Notebook on an antibody Fv against a HicA family toxin

The most distinctive feature of this site is an arginine on a target helix, long and positively charged, with polar and greasy neighbours close by. The target is a bacterial HicA family toxin, the toxin half of a type II toxin-antitoxin system; the sequence may be one domain of it.

Target sequence: MASRKRKDVETALQRKGFVQTDGDHHYYAYHELGSNKKTAIFTKTSHSGSDLDDFLLARMAKQCRLNKRDFMSLIDCPLDQESYERKVLPPKSSP

That arginine is Arg15. Thr11, Ala12 and Gln14 share its stretch of helix, Leu33 and Asn36 sit in a loop, and Asp80 lies in another loop beside the helical Gln81 and Glu82. The binder is an antibody Fv with two chains, VH and VL, each numbered sequentially from its own first residue.

Starting design: VH: QVQLQQWGAGLLKPSETLSLTCAVYGGSLRVNYWSWIRQPPGKGLEWIGEISPNGVTFYNPSLKSRVTISVDTSKNQFSLKLSSVTAADTAVYYCARYSRRRSERGSYNWGQGTLVTVSS VL: DVVMTQSPLSLPVTPGEPASISCRSSQSFSYSSGNVELDWYLQKPGQSPQLLIYLVSNRASGVPDRFSGSGSGTDFTLKISRVEAEDVGVYYCMQTGALNLTFGQGTKVEIK

This is the structural model for those sequences.
Amino acid sequence: MASRKRKDVETALQRKGFVQTDGDHHYYAYHELGSNKKTAIFTKTSHSGSDLDDFLLARMAKQCRLNKRDFMSLIDCPLDQESYERKVLPPKSSP
Amino acid sequence: QVQLQQWGAGLLKPSETLSLTCAVYGGSLRVNYWSWIRQPPGKGLEWIGEISPNGVTFYNPSLKSRVTISVDTSKNQFSLKLSSVTAADTAVYYCARYSRRRSERGSYNWGQGTLVTVSS
Amino acid sequence: DVVMTQSPLSLPVTPGEPASISCRSSQSFSYSSGNVELDWYLQKPGQSPQLLIYLVSNRASGVPDRFSGSGSGTDFTLKISRVEAEDVGVYYCMQTGALNLTFGQGTKVEIK
């Protein structure tokens, strides 16, 4: 069972191209590398609580269109933004 | 070819605010990370912070309470403010560009550097 | 924070001879699902730092092939196969994979 500090996960998402907005939760929407266009991919964290447990991390992984293992790699830094985008978005036309 | 030109006041008194500007030529602020790094005389490099293409700032925790990095997209410039300076803030300050896109990683660019001296 | 430790800190060299600089990180860099974000810079006397090697082993544009990088996990190496007089300066490794960017302490290379 793995947990992570909420603020560390939030910072990691923002380093990987997710942009924060607020509402009843902190929302993180993915923006494409290079173009900065907002995509339909988003996840969220609550305004309270200091830790994200294994259940919440798994739910966030699904929202980010990843399995849990790849999501933990995204958050723990090995999976970079370009590789993430390649996994979760359709390939764009080559020039 | 992305090129960076930086400027700002080079001599400050203690407690003043350091303010530097970096102009970006041949590229857009909206597609790269834009960083400030400093180097005290005779010492190594220290990352101050950066601003993402989406406007998110990240700061070195040791400086976070005193640092502001901002952009002016109309002028294609980004800036550094460091408040409440002391002699320990004397350094050459560099602006720099890097990309998280692999095809662009080989073309990192640094400004020419600005020596800022904080007199006692 | 990831601490980057360079060795040696001072490296006197004879032109024509090989040179090697080590960089060790306090955190292992896995590339099972991504790139290892480890770069090398050269700061020549009186100049701003210039990129030599990016993503462990890729030479930046215009960098001679006598420079090479290698490594994995926590251990990374910059090699100069035949040192030339213009190679003097301070070499830094830098990581960009963690939340905060960090540099090694620098290795001063000078002609003995």

Every structure and every effect on binding here is computed, a reasonable guess from a prediction model and not a measurement. For the starting design, the model settles on no trustworthy placement against the target, so its contacts cannot be read.

The first design puts tyrosine in place of VH Arg101, in CDR-H3. What the arginine touches is unknown. The predicted grip of the Tyr101 variant on the target loosens, and the starting design remains the current lead. The new placement is also unreliable. The mutation trades a flexible positive charge for an aromatic ring, but no contact shows why that should cost anything.

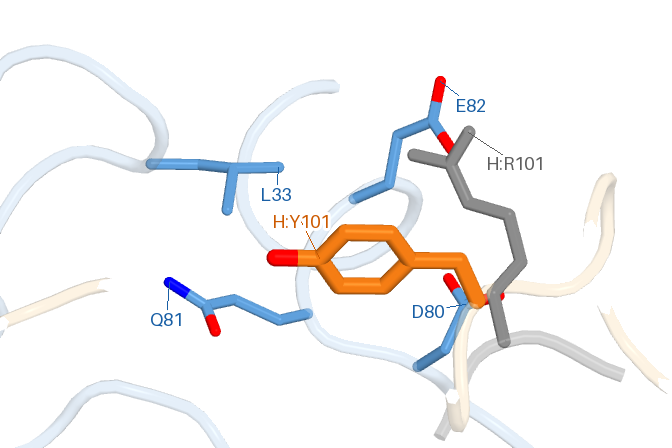
Tyrosine in place of VH Arg101, with the old side chain in gray, the new one in orange and target residues Leu33, Asp80, Gln81 and Glu82 in blue; the old binder is laid onto the new pose. In every panel, a dashed line is a polar contact in that particular model; some don't hold up in repeat predictions, and the text doesn't count them.

The next design carries three mutations: lysine in place of VH Asn54 (CDR-H2), valine in place of VL Asn35 (CDR-L1) and proline in place of VL Leu101 (CDR-L3). None of the old residues has a readable contact. For the triple variant, predicted affinity for the target relative to the current lead falls, and the lead stays. The new contacts are unreadable too, so the drop cannot be assigned to any one of the three.

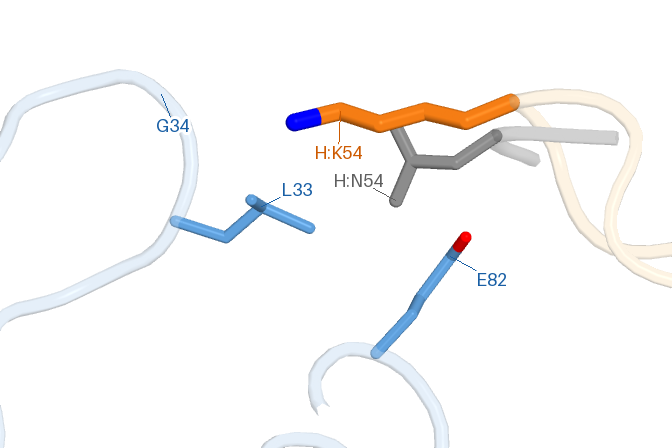
Lysine in place of VH Asn54 near target residues Leu33, Gly34 and Glu82, with the old binder laid onto the new pose.

Now aspartate stands in place of VH Phe58, in CDR-H2, again with no readable contact beforehand. In the Asp58 variant, recognition of the target is predicted to be poorer than in the current lead, which is kept. No reliable placement appears. A likely reason is that a small, charged side chain cannot offer the broad greasy surface of phenylalanine.

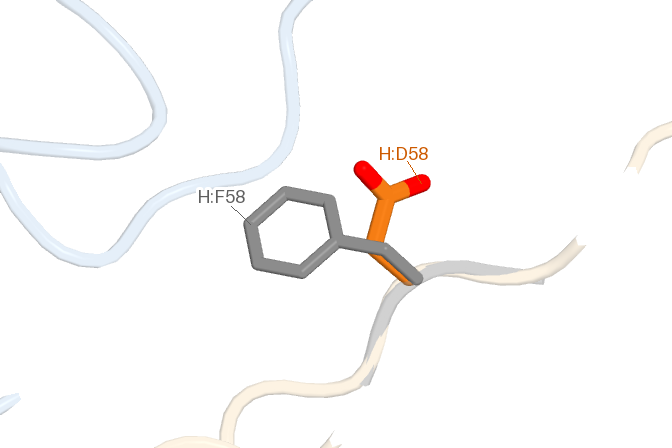
Aspartate in place of VH Phe58, with the old binder laid onto the new pose and no target residue close enough to be drawn.

Another design changes CDR-H3 at three points: valine in place of VH Tyr98, phenylalanine in place of VH Arg100 and lysine in place of VH Arg101. The old contacts remain unknown. It seems that this trio, when placed in the current lead, is unfavorable to predicted binding, so the lead is unchanged. The placement is still unsettled, and nothing separates the three effects.

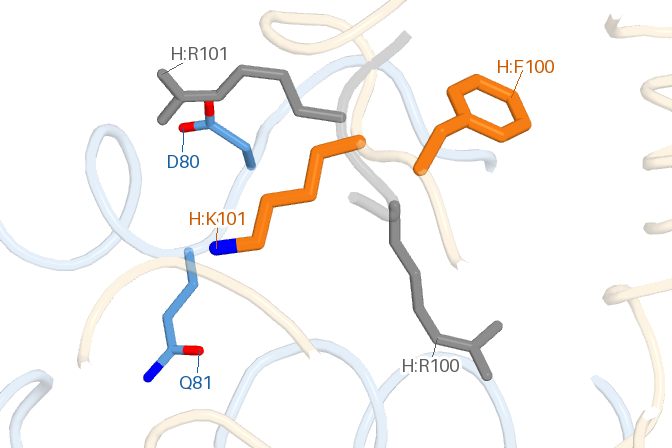
Lysine in place of VH Arg101 and phenylalanine in place of VH Arg100, near target residues Asp80 and Gln81, with the old binder laid onto the new pose.

The following design has valine in place of VH Tyr33, in CDR-H1, whose contacts cannot be read in the lead. With Val33 applied, binding to the target is presumably reduced, and the lead stands. The model finds no dependable placement. Valine lacks both the ring and the hydroxyl of tyrosine, which may be what is missed.

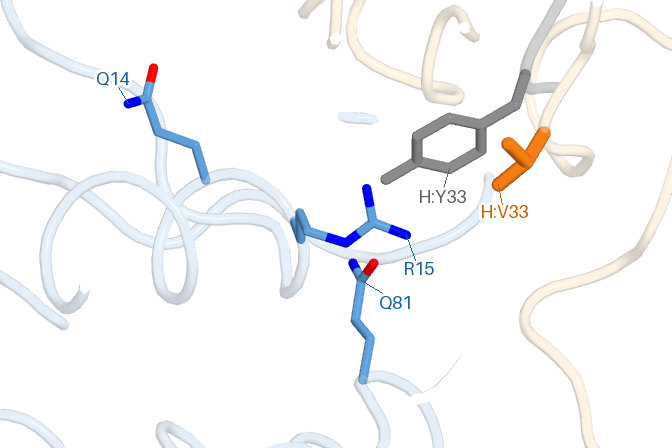
Valine in place of VH Tyr33, with target residues Gln14, Arg15 and Gln81.

Next comes glycine in place of VL Ala98, in CDR-L3, a mutation that removes a single methyl group. The alanine has no readable contact. The predicted grip of the Gly98 variant on the target tightens greatly, and this design becomes the current lead. A placement can now be read, with Gly98 lightly touching the target's Arg15 and Cys77. Glycine's small size and flexibility may let the loop settle, though such slight contacts hardly explain so large a gain.

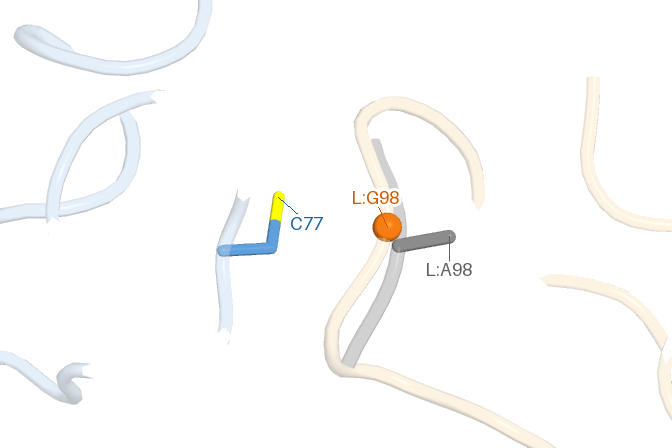
Glycine in place of VL Ala98, with target residue Cys77.

With contacts now visible, VH Tyr33 can be seen using its side chain to hydrogen-bond the backbone of the target's Arg15. This design puts glutamate in its place. For the Glu33 variant, predicted affinity relative to the current lead falls steeply, and the lead is kept. The trustworthy placement disappears. Like valine, glutamate has no aromatic ring, and that loss is a plausible reason.

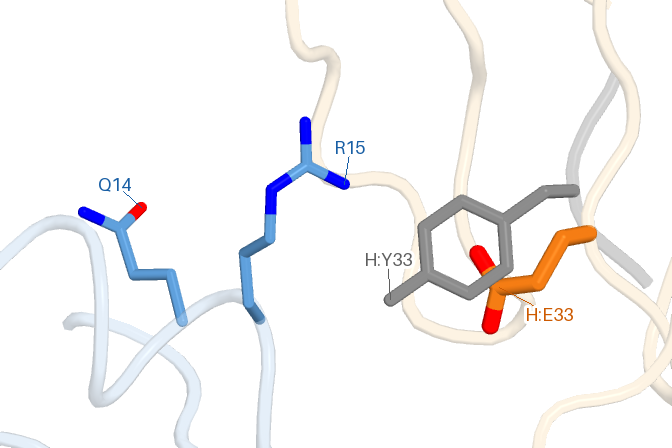
Glutamate in place of VH Tyr33, with target residues Gln14 and Arg15.

Tyrosine then stands in place of VL Leu101, in CDR-L3, where the leucine only grazes the target's Arg15. In the Tyr101 variant, recognition of the target is predicted to be about equal to that of the current lead, which stays. The tyrosine lies against Arg15 and hydrogen-bonds it, while VL Tyr31 comes to rest on the target's Asp70. Arginine is a sensible partner for a polar aromatic side chain, yet the added contacts bring no clear predicted gain.

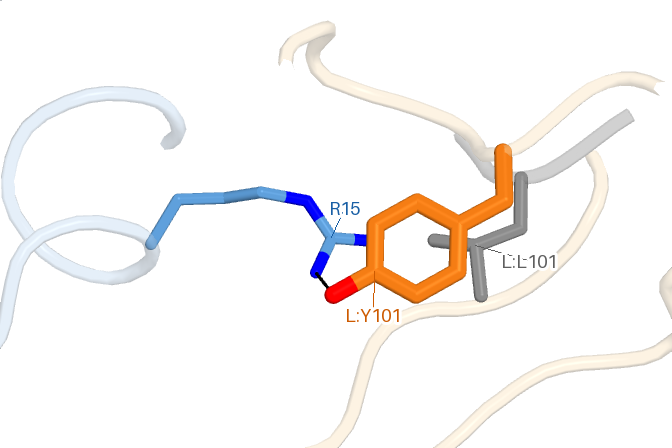
Tyrosine in place of VL Leu101, with target residue Arg15.

Another design combines arginine in place of VH Tyr98, tyrosine in place of VH Arg101 and serine in place of VL Tyr31. In the lead, VH Tyr98 lightly meets the target's Arg15, VH Arg101 lies along Leu33 and VL Tyr31 rests on Pro78. It seems that the three together, when placed in the current lead, are favorable to predicted binding, and they are carried forward as the new lead. Tyr101 and Ser31 keep their predecessors' contacts, while Arg98 brings a second positive charge near Arg15, which would not normally help. The contacts do not explain the gain, and no single mutation can claim it; Tyr101 alone is predicted to weaken the starting design.

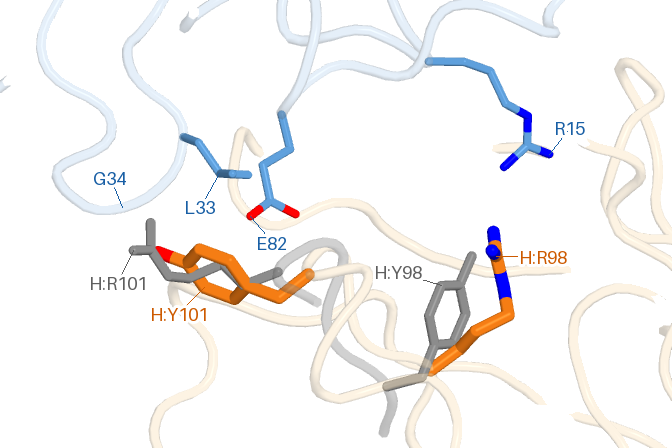
Tyrosine in place of VH Arg101 and arginine in place of VH Tyr98, with target residues Arg15, Leu33, Gly34 and Glu82.

The next design has valine in place of VH Pro53, tyrosine in place of VH Phe58 and tryptophan in place of VL Asn100. Pro53 brushes the target's Asn36, Phe58 lies across Thr11, Gln14 and Arg15, and Asn100 touches Arg15 lightly. With all three applied, binding to the target is presumably much reduced, so the lead is unchanged. The placement is lost. Tryptophan is far bulkier than asparagine and may crowd the loop, but the design does not isolate it.

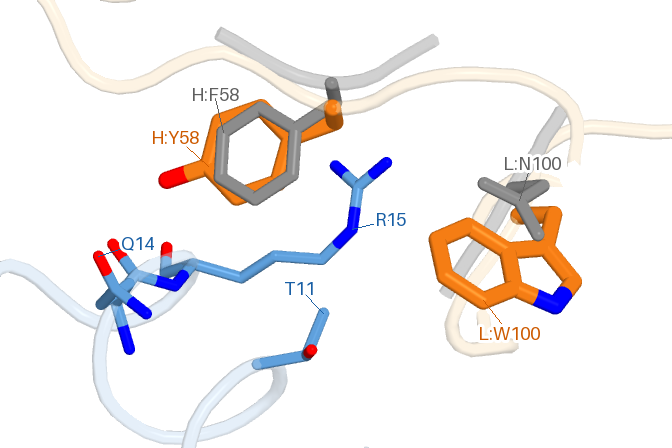
Tyrosine in place of VH Phe58 and tryptophan in place of VL Asn100, with target residues Thr11, Gln14 and Arg15.

Phenylalanine now stands alone in place of VH Arg100, in CDR-H3. The arginine lies against the target's Leu33 and hydrogen-bonds Gln81. The predicted grip of the Phe100 variant on the target loosens sharply, and the lead stays. The ring still meets Leu33, but the bond to Gln81 is gone, as is one between VH Asn54 and the target's Asn36. Phenylalanine's side chain cannot hydrogen-bond; whether that accounts for so large a fall is unclear.

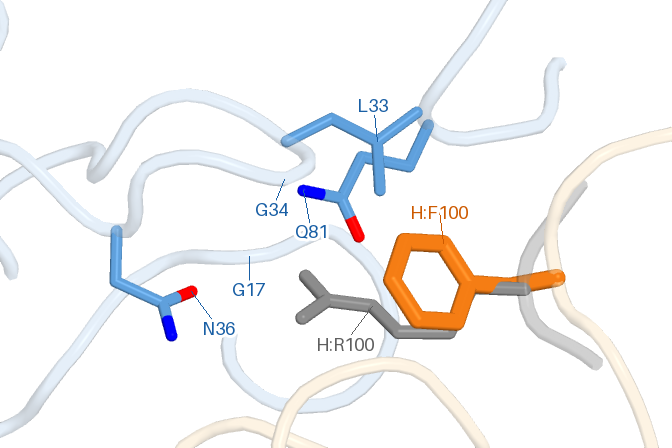
Phenylalanine in place of VH Arg100, with target residues Gly17, Leu33, Gly34, Asn36 and Gln81.

A further design joins methionine in place of VH Asn54, leucine in place of VH Tyr101 and lysine in place of VL Gly98. Asn54 rests on the target's Val19 and hydrogen-bonds Asn36, Tyr101 covers Leu33, and Gly98 skims Arg15. For this variant, predicted affinity relative to the current lead falls, and the lead is retained. Met54 lies against Val19, His31 and Asn36, Leu101 still meets Leu33, and Lys98 lightly touches Arg15 and Cys77. Lysine's positive charge beside Arg15 is one possible cause among three.

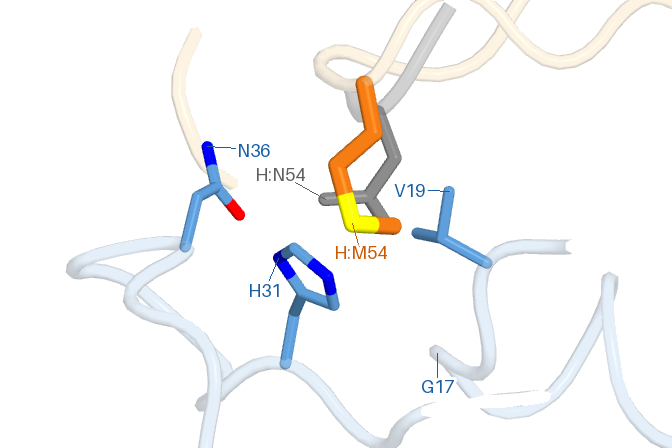
Methionine in place of VH Asn54, with target residues Gly17, Val19, His31 and Asn36.

Tyrosine returns in place of VL Ser31, in CDR-L1, where the serine rests on the target's Pro78. In the Tyr31 variant, recognition of the target is predicted to be about equal to that of the current lead, which remains. The tyrosine holds no lasting contact with the target. This position probably contributes little, since a small polar residue and a large aromatic one fare alike.

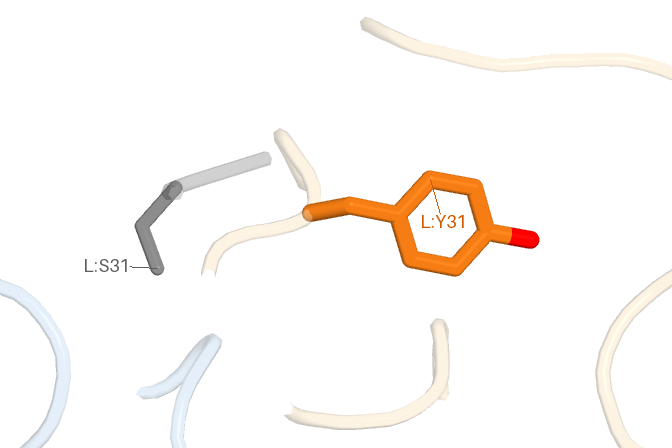
Tyrosine in place of VL Ser31, with the old binder laid onto the new pose and no target residue close enough to be drawn.

Three VH mutations come next: serine in place of Arg30, tyrosine in place of Asn54 and tryptophan in place of Arg100. Arg30 hydrogen-bonds the target's Asn36 through its own backbone, Asn54 meets Val19 and Asn36, and Arg100 meets Leu33 and Gln81. It seems that this combination, when placed in the current lead, is strongly unfavorable to predicted binding; the lead stays. No reliable placement survives. Two large aromatic side chains may be hard to fit here, but the effects cannot be separated.

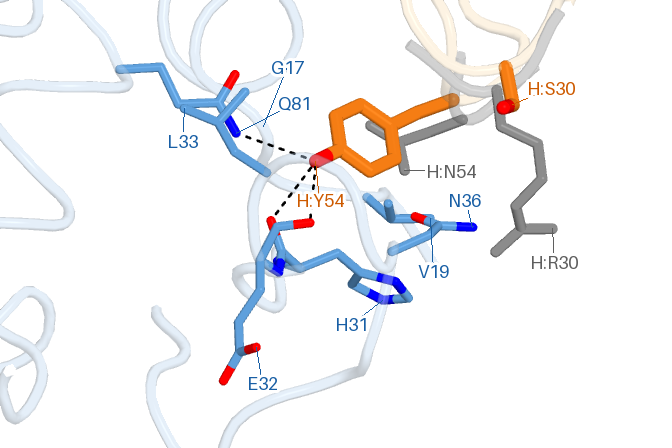
Tyrosine in place of VH Asn54 and serine in place of VH Arg30, with target residues Gly17, Val19, His31, Glu32, Leu33, Asn36 and Gln81.

The design after that places histidine at VH Arg30, glutamine at VH Tyr33 and glutamine at VH Phe58. The old residues reach, in turn, the target's Asn36, the backbone of Arg15, and the Thr11, Gln14 and Arg15 surface. With these applied, binding to the target is presumably much reduced, and the lead is kept. The placement vanishes. Losing two aromatic rings at once is a plausible reason, though the histidine may also contribute.

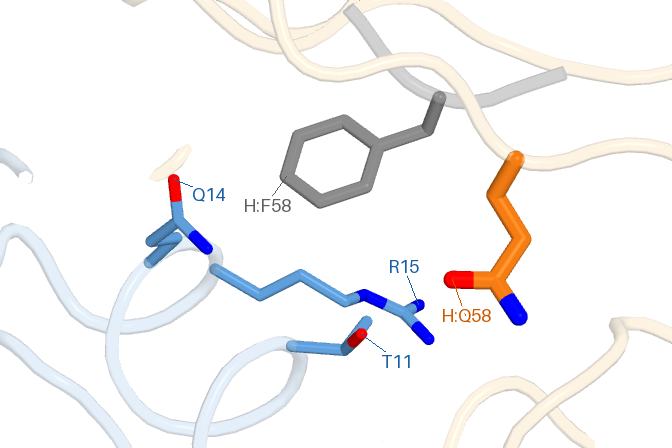
Glutamine in place of VH Phe58, with target residues Thr11, Gln14 and Arg15.

Proline now replaces VH Arg100, the residue that lies against the target's Leu33 and hydrogen-bonds Gln81. The predicted grip of the Pro100 variant on the target tightens, and this design becomes the current lead. Proline keeps the contact with Leu33 but loses the bond to Gln81, and VH Asn54 again loses its bond to Asn36. Phe100 shows the same losses, so they cannot by themselves explain its poor showing. Proline is compact and rigid, which may suit this loop better than a bulky ring.

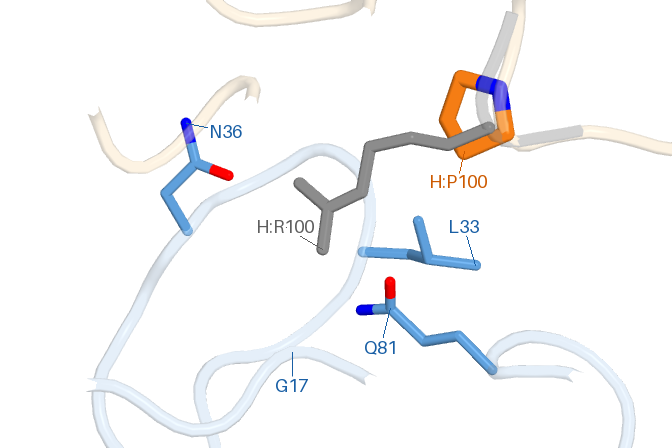
Proline in place of VH Arg100, with target residues Gly17, Leu33, Asn36 and Gln81.

Histidine then stands in place of VL Gly34, in CDR-L1, where the glycine lightly touches the target's Pro78. For the His34 variant, predicted affinity relative to the current lead stays about level, and the lead is unchanged. The histidine rests on the target's Leu79 instead. The larger side chain finds a new neighbour, but apparently no advantage.

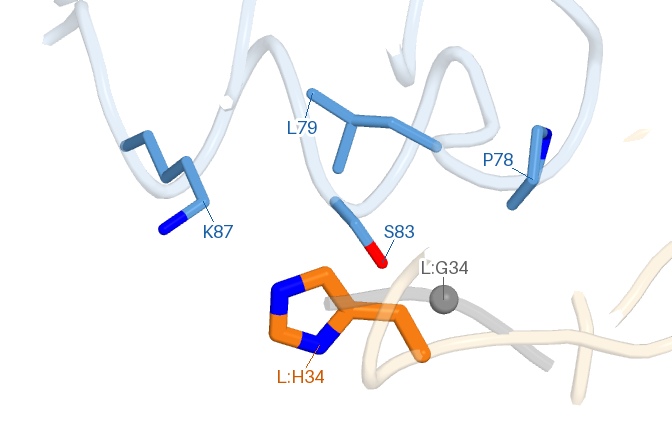
Histidine in place of VL Gly34, with target residues Pro78, Leu79, Ser83 and Lys87.

The overall best is therefore the Pro100 design, which also carries VH Arg98, VH Tyr101, VL Ser31 and VL Gly98. It is predicted to be far better than the starting design, with moderate confidence in its interface.

Final design: VH: QVQLQQWGAGLLKPSETLSLTCAVYGGSLRVNYWSWIRQPPGKGLEWIGEISPNGVTFYNPSLKSRVTISVDTSKNQFSLKLSSVTAADTAVYYCARRSPYRSERGSYNWGQGTLVTVSS VL: DVVMTQSPLSLPVTPGEPASISCRSSQSFSSSSGNVELDWYLQKPGQSPQLLIYLVSNRASGVPDRFSGSGSGTDFTLKISRVEAEDVGVYYCMQTGGLNLTFGQGTKVEIK

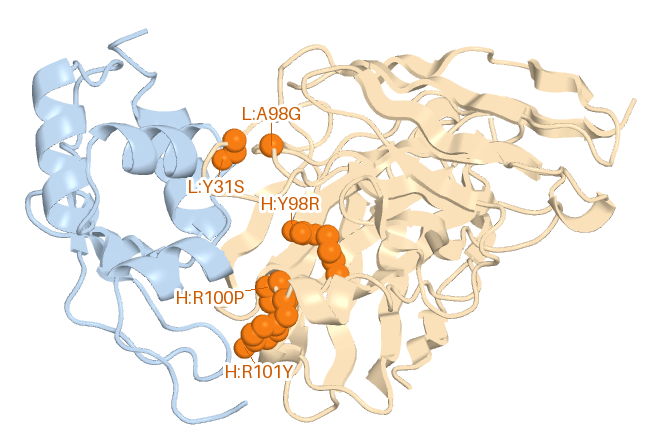
The whole final complex, with the target in pale blue, the binder in pale orange and the side chains that differ from the start as orange spheres.

What this target wants, as far as the predictions go, is an aromatic hold around Arg15 and a compact CDR-H3 against Leu33. They favor tyrosine at VH 33, where valine and glutamate each fare worse alone and glutamine fails in company. They favor phenylalanine at VH 58, against Thr11, Gln14 and Arg15; aspartate is worse alone, while tyrosine and glutamine are tried only alongside other mutations. Near Leu33, proline at VH 100 is preferred to arginine, and phenylalanine is best avoided. Tyrosine at VH 101 also reaches the backbone of the target's Gly34, but its value depends on the surrounding design.

Charge needs matching. In the final model, VH Glu50 forms a salt bridge with Arg15, and VH Arg102 forms one with Asp80 while also engaging Glu82 and Ser83. Neither residue is varied, so keeping them is an inference from contacts alone. VH Arg98 near Arg15 and VL Glu37 near Asp80 place like charges together and are not features to copy for their own sake.

On VL, a very small residue at 98 is favored, with glycine clearly ahead of alanine; lysine there is doubtful. Leu99, also never varied, offers a greasy side chain to Asp8, Thr11, Ala12 and Cys77. Asparagine at VH 54 and arginine at VH 30 are sensible to keep, though their replacements are never tested alone. VL 31 and 34 tolerate change, as does VL 101 when it becomes tyrosine, so they look like poor places to seek large gains.